User: The target is a transposase DDE domain-containing protein from Bosea, possibly just one domain of it: MNAVALESFNTWIGWAQCDLRSLPTADEAPKSRSLLLSTARHSVRHALVAANKLGCSARKALCLRVLNWIAADMRRLPS

The starting design is an 83-residue minibinder: PSRREREEARRFARDLRSRAVELYAAVRNGDDPAEVRRRVEDLLEEVRRLPPPEGMPPSYSIALYEAVRQFLRDALEELDARQ

Co-folded model of the target and the binder:
Amino acid sequence: MNAVALESFNTWIGWAQCDLRSLPTADEAPKSRSLLLSTARHSVRHALVAANKLGCSARKALCLRVLNWIAADMRRLPS
Amino acid sequence: PSRREREEARRFARDLRSRAVELYAAVRNGDDPAEVRRRVEDLLEEVRRLPPPEGMPPSYSIALYEAVRQFLRDALEELDARQ
């Protein structure tokens, strides 16, 4: 197993989780929500790169599910 | 590594990420792009020179520094997109 790729995945996923757990409501702070979704998206995209290096289909599927959720949530944000 | 050393390494990693996120926020807030770019490039150079921290396994420190560098490059890409 590629230890650097594993730690990279864990690092990026952990950063995305932190951002997603901290999301304010769109009514409360729409700009802050948009920022956290953007940083979470960047974090998950890089986690997907690491999952690909690991050859781990479960981690790849998780990343894709989270990316789809973020994209859907971003579409619901006010312009 | 001791529990204290591991805890300090985690705090160091969190602080480094926080610095990178702050610069990304500055990009999105429309702060002076020349100043933000300079600060991002300064932090990239700082990270390049960092030794592996005590209390951090080598694979973790490599992954951490690569992640910070990539996040800062993402910030530069966003900056370029906003002019």

How does it sit on the target?

Model: All structures and binding effects here come from computation, not experiment. The binder uses helices 1 and 3. On helix 1, Arg17 lies against target Trp15 and forms a salt bridge with Asp19, while Tyr24, Ala25 and Arg28 cover the target's Leu35, Ser38, Thr39 and His42. Helix 3 runs from target Glu7, past Trp12 and Trp15, to His42 and His46.

User: Call the best design at any point the template. Does Ser59→Thr weaken the binder's interaction with the target?

Model: No, the predicted interaction is essentially unaffected. Both small hydroxyl side chains only graze target Glu7 from helix 3, so the template stays.

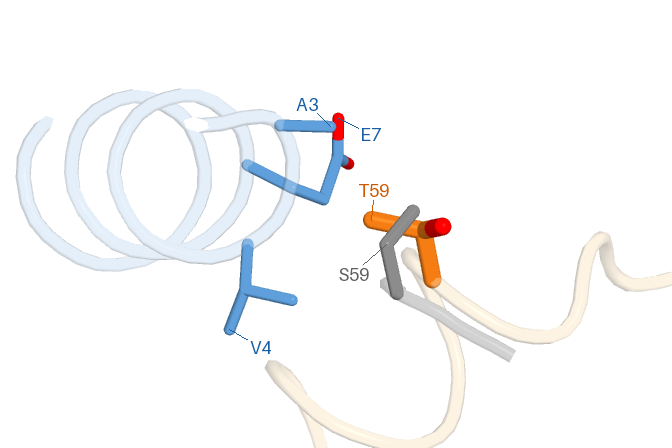
Ser59→Thr near target Ala3, Val4 and Glu7, with the old side chain gray, the new one orange and target residues blue. Dashes in these pictures mark polar contacts in a single prediction; the text follows the consensus of the predictions, so the two can differ.

User: If we swap in Arg28→Val, does the binder hold on any differently?

Model: Yes, it is predicted to lose hold, and has no reliable pose. Arg28 rests on target Leu35 and hydrogen-bonds to Ser38. Short, nonpolar valine cannot supply that bond.

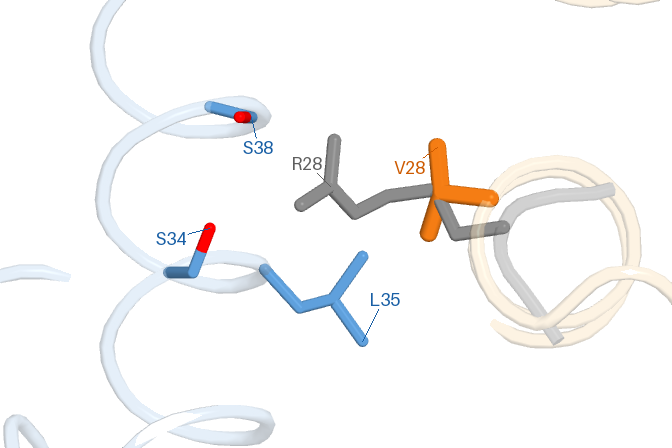
Arg28→Val laid onto the earlier pose, with target Ser34, Leu35 and Ser38.

User: Assuming the Ala13→Phe mutant were built, would it beat the template?

Model: Most likely, yes, by the prediction, so it becomes the template. Neither residue at this helix 1 position keeps a target contact. Binder Leu64 gains packing on target Thr11, while Tyr24 loses packing on target His42 and Val68 on target Trp15. The benefit may be indirect; the contacts don't explain it.

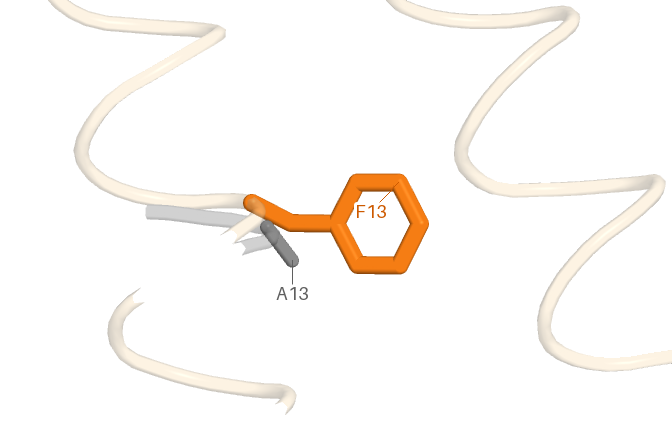
Ala13→Phe, with no target residue close enough to draw.

User: With Leu64→Met and Asp74→Ala together, does it still hold on as well?

Model: No, it is expected to hold less well. Methionine keeps leucine's packing on target Thr11 and Trp15, but alanine gives up Asp74's hydrogen bonds to target His42 and His46. That loss is the likelier cause, though the pair cannot establish it.

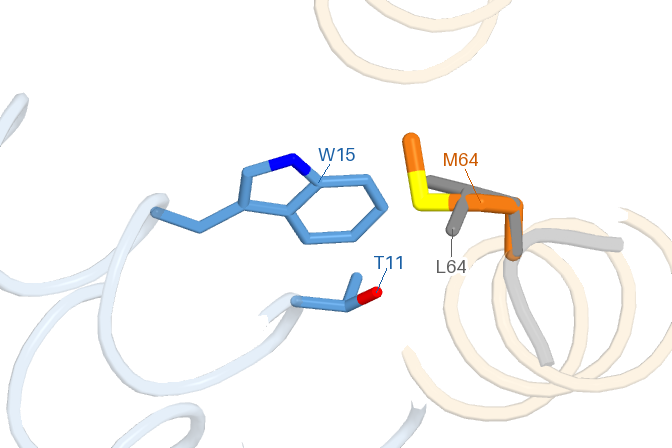
Leu64→Met with target Thr11 and Trp15.

User: Does Gln70→His weaken the interaction?

Model: Yes, the predicted weakening is large, and the placement becomes uncertain. From helix 3, Gln70 lies against target Trp12 and His46. A rigid ring may fit there less well than the flexible amide.

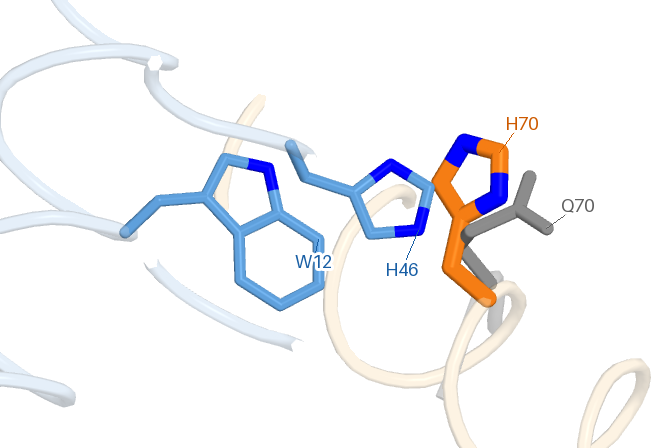
Gln70→His with target Trp12 and His46.

User: If we swap in Tyr60→Arg, does the hold change?

Model: Yes, the modelled hold is far better, making this the template. Tyrosine packs against target Glu7, whereas arginine only brushes it. Binder Tyr24 gains packing on target Ser38 and His42 and a hydrogen bond to His42, while binder Ser59 and Ile62 leave target Val4. Positive charge near Glu7 may help, although no salt bridge appears.

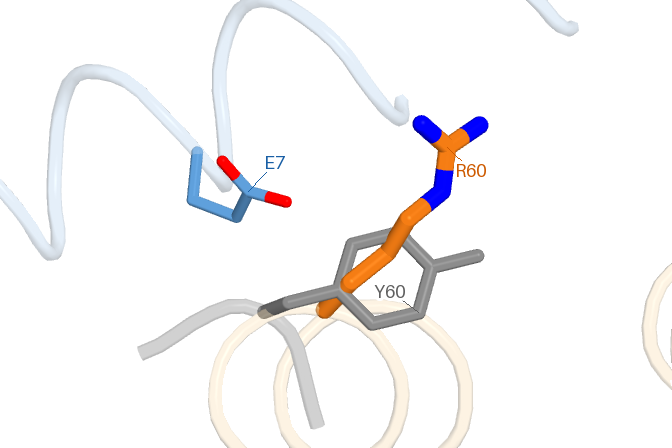
Tyr60→Arg beside target Glu7.

User: Would a mutant with Arg28→Trp and Asp74→Leu beat the template?

Model: Probably not; it is predicted to fall far short, with no dependable pose. Arg28 hydrogen-bonds to target Ser34 and Ser38, and Asp74 to target His42 and His46. Hydrophobic residues replace both polar anchors at once, so the blame cannot be divided.

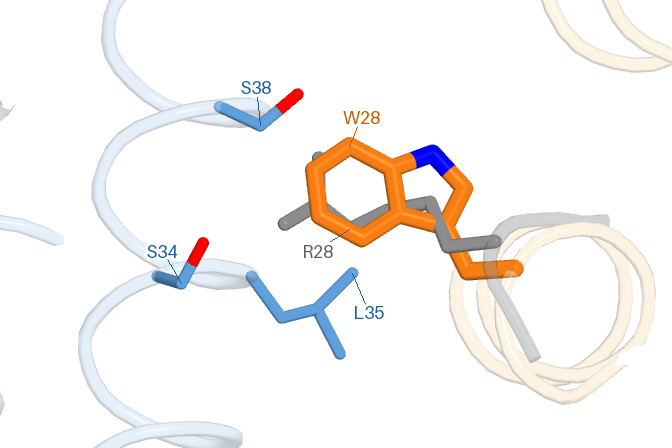
Arg28→Trp with target Ser34, Leu35 and Ser38.

User: Does the Gln70→Leu mutant hold on as well as the template?

Model: No, its computed hold is much weaker. Leucine keeps target Trp12 but loses His46, and binder Tyr24 loses its packing on target Ser38 and its bond to His42. Arg60 gains a salt bridge with target Glu7, which doesn't compensate. Hydrophobic packing alone seems insufficient at position 70.

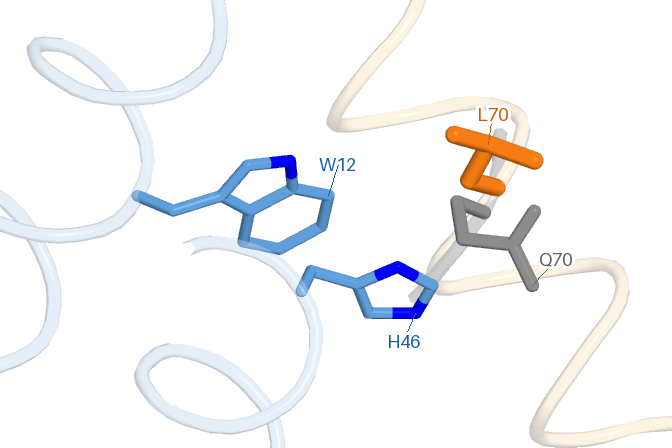
Gln70→Leu with target Trp12 and His46.

User: Do Arg28→Asn and Ala67→Ser together weaken the interaction?

Model: Yes, in the prediction they do. Asparagine, shorter than arginine, keeps no lasting contact with target Ser34, Leu35 or Ser38, and binder Tyr24 loses contacts nearby. Ser67 stays against target Trp12 and trades packing on Trp15 for a hydrogen bond. Lost reach at position 28 is a plausible cause, but neither substitution is isolated.

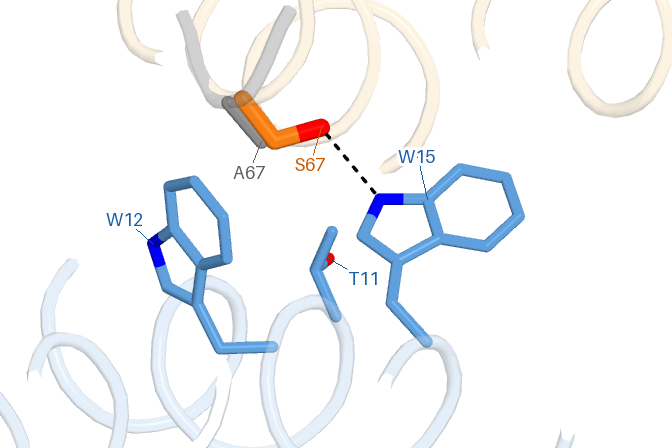
Ala67→Ser with target Thr11, Trp12 and Trp15.

User: If we swap in Gln70→Glu, does it hold on differently?

Model: Yes, it is expected to lose much of its hold. Glutamate still touches target Trp12 and His46, and Arg60 again pairs with target Glu7, but Tyr24 comes away from target Ser38 and His42. Since the shape is nearly unchanged, the site probably prefers a neutral amide to a negative charge.

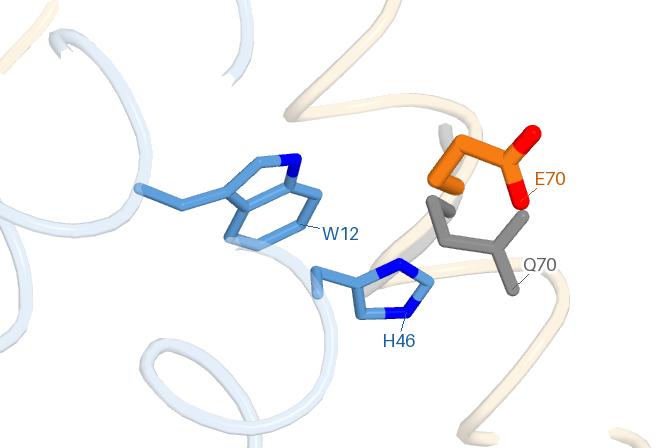
Gln70→Glu with target Trp12 and His46.

User: Would Arg14→Ala beat the template?

Model: Most likely, yes; predicted binding improves, and the substitution is kept. Neither side chain at this helix 1 position steadily touches the target. Binder Phe71 gains packing on target His42, but the contacts don't show why.

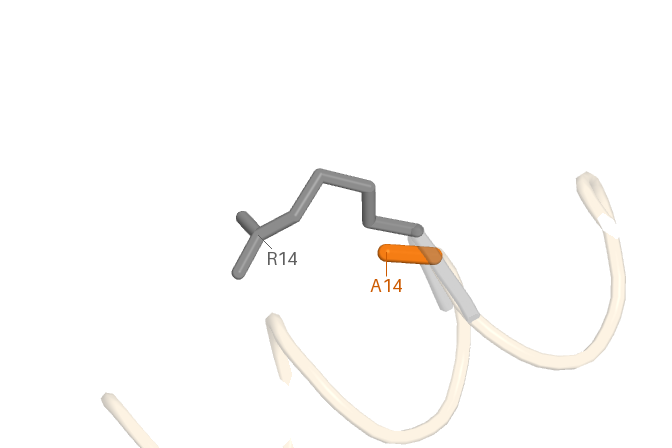
Arg14→Ala, with no target residue close enough to draw.

User: With Asn29→Asp and Glu66→Arg, does it still hold on as well?

Model: Yes, and the modelled hold is even better, so both join the template. Neither original residue has a steady target contact. Now Asp29 forms a salt bridge with target Lys31, and Arg66 skims target Val4. Binder Arg28 adds a bond to target Ser34's backbone, while Tyr24 loses target His42. The charge pair may well help, but the credit belongs to the two substitutions jointly.

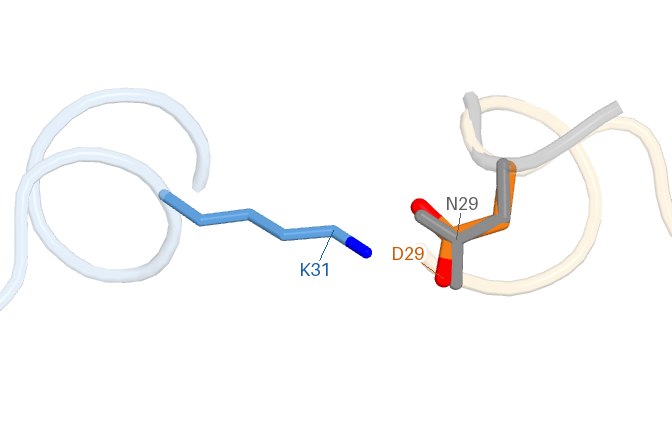
Asn29→Asp beside target Lys31.

User: Do Val21→Phe and Gln70→Gly weaken the interaction?

Model: Yes, greatly, according to the prediction, which finds no convincing pose. Val21 on helix 1 fits against target Leu35 and Thr39, where phenylalanine may crowd. Glycine removes the side chain meeting target Trp12 and His46, and tends to destabilize helices. Either could be responsible.

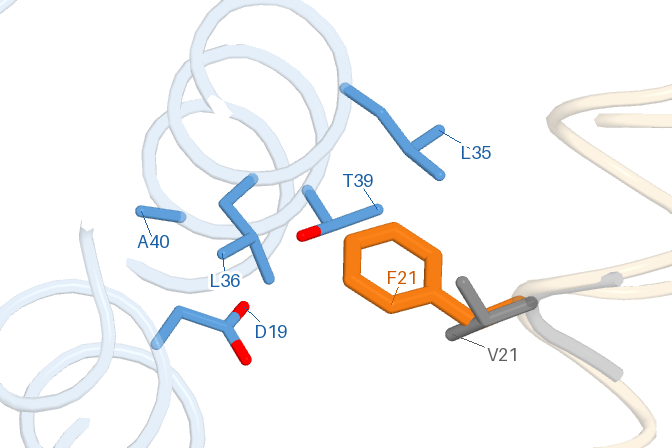
Val21→Phe laid onto the earlier pose, with target Asp19, Leu35, Leu36, Thr39 and Ala40.

User: If we swap in Asp74→Gln, does the hold change?

Model: Yes, the computed hold drops sharply. Glutamine still rests on target His42 but loses the hydrogen bonds to both His42 and His46. Polarity alone seems inadequate; the histidines apparently favor a short carboxylate.

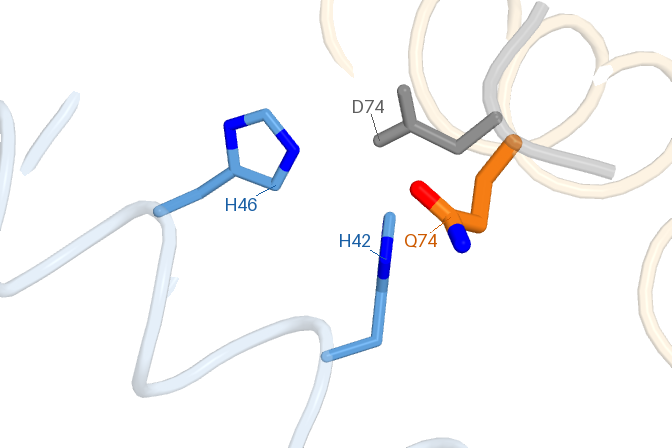
Asp74→Gln with target His42 and His46.

User: Would Arg60→Leu with Gln70→Met beat the template?

Model: Probably not; it is expected to fall far short, and its pose is unresolved. Arg60 hydrogen-bonds to target Thr11 in this template, which leucine cannot do. Methionine is flexible but lacks Gln70's amide beside target Trp12 and His46. Both losses may matter.

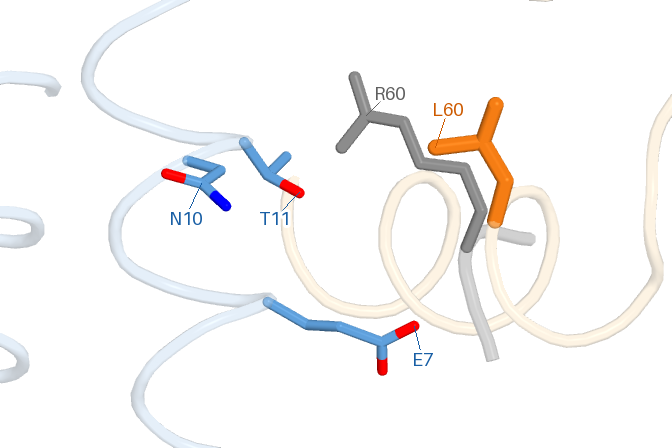
Arg60→Leu with target Glu7, Asn10 and Thr11.

User: Does Arg28→Val, made in the present template, hold on as well?

Model: No, the predicted hold is far weaker, again without a reliable pose. Arg28 now bonds to target Ser38 and to both the side chain and backbone of Ser34, besides packing on Leu35. That richer network may explain why valine costs more here.

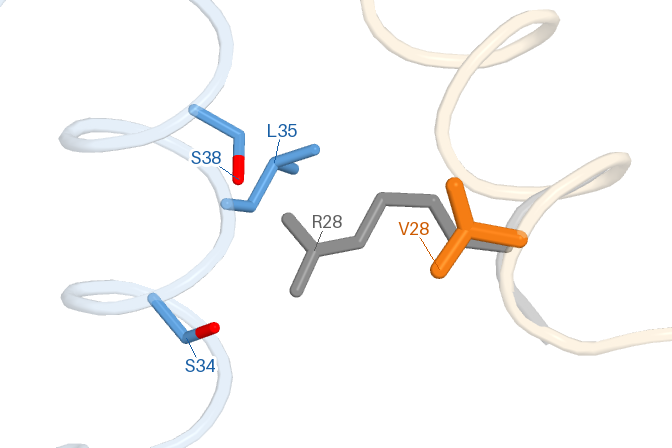
Arg28→Val laid onto the earlier pose, with target Ser34, Leu35 and Ser38.

User: Does Ala25→Ile weaken the interaction?

Model: Yes, the modelled interaction is much weaker, with no trustworthy placement. Ala25 sits against target Leu35. Isoleucine's branched bulk probably leaves too little room for helix 1 to lie close.

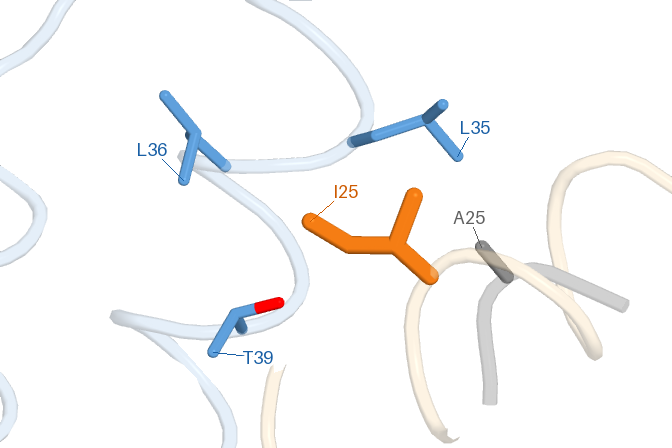
Ala25→Ile with target Leu35, Leu36 and Thr39.

User: If we swap tyrosine back in with Arg60→Tyr, does the hold change?

Model: Yes, it is predicted to loosen greatly. The hydrogen bond to target Thr11 goes, and tyrosine only grazes Glu7. Despite gains elsewhere, binder Asp29 loses target Lys31, Leu64 loses target Trp15, and Phe71 loses target Thr39. Arginine may help seat the whole binder.

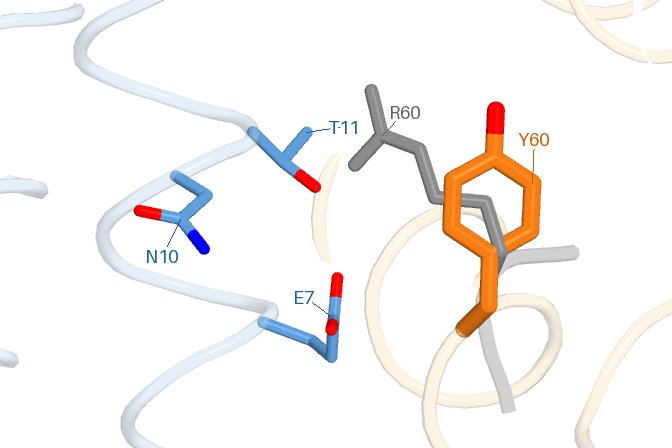
Arg60→Tyr with target Glu7, Asn10 and Thr11.

User: Would Asp74→Leu alone beat the template?

Model: Probably not; its computed binding falls far short. Leucine packs on target His42 but cannot hydrogen-bond to it or His46, and binder Arg28 loses its bond to target Ser34's backbone. As with glutamine, contact doesn't appear to make up for the lost bonds.

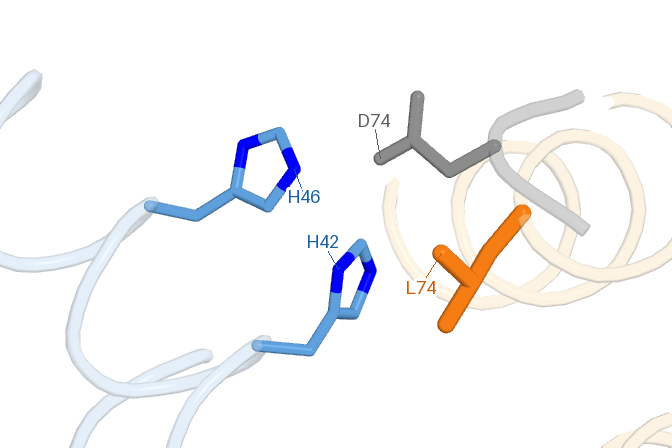
Asp74→Leu with target His42 and His46.

User: Which design comes out best?

Model: The one carrying Ala13→Phe, Arg14→Ala, Asn29→Asp, Tyr60→Arg and Glu66→Arg. It is predicted to bind far better than the start, with a confidently modelled interface. Its sequence is: PSRREREEARRFFADLRSRAVELYAAVRDGDDPAEVRRRVEDLLEEVRRLPPPEGMPPSRSIALYRAVRQFLRDALEELDARQ

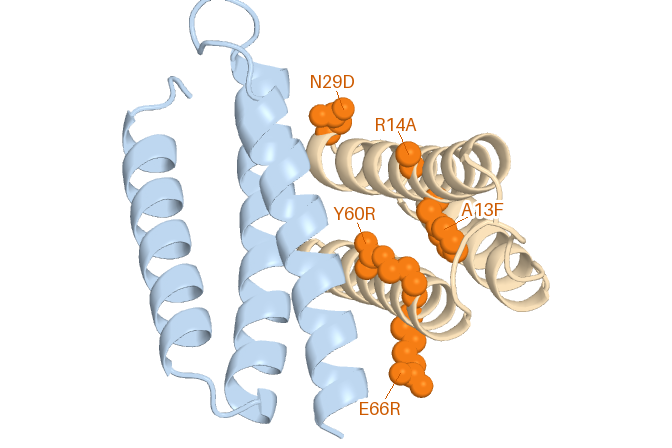
The whole final complex, with the target pale blue, the binder pale orange and side chains that differ from the start as orange spheres.

User: So what does this target want from a binder?

Model: The predictions favor close nonpolar packing flanked by specific polar side chains. Binder Val21, Tyr24 and Ala25 cover the patch around target Leu35, with position 25 best kept small. Leu64, Ala67 and Val68 meet target Trp15, and Phe71 meets target Thr39 and His42. Binder Arg17 pairs with target Asp19, though no mutant tests it.

The clearest preferences are arginine at 28, reaching target Ser34 and Ser38; arginine at 60, near target Glu7 and Thr11; glutamine at 70, against target Trp12 and His46; and aspartate at 74, bonding to target His42 and His46. Asp29 facing target Lys31 is favored in combination with Arg66, and Phe13 and Ala14 seem to help indirectly.

The predictions argue against adding bulk at 25, shortening Arg28, putting hydrophobic residues in place of the polar anchors, and even the seemingly mild changes to glutamate at 70 or glutamine at 74.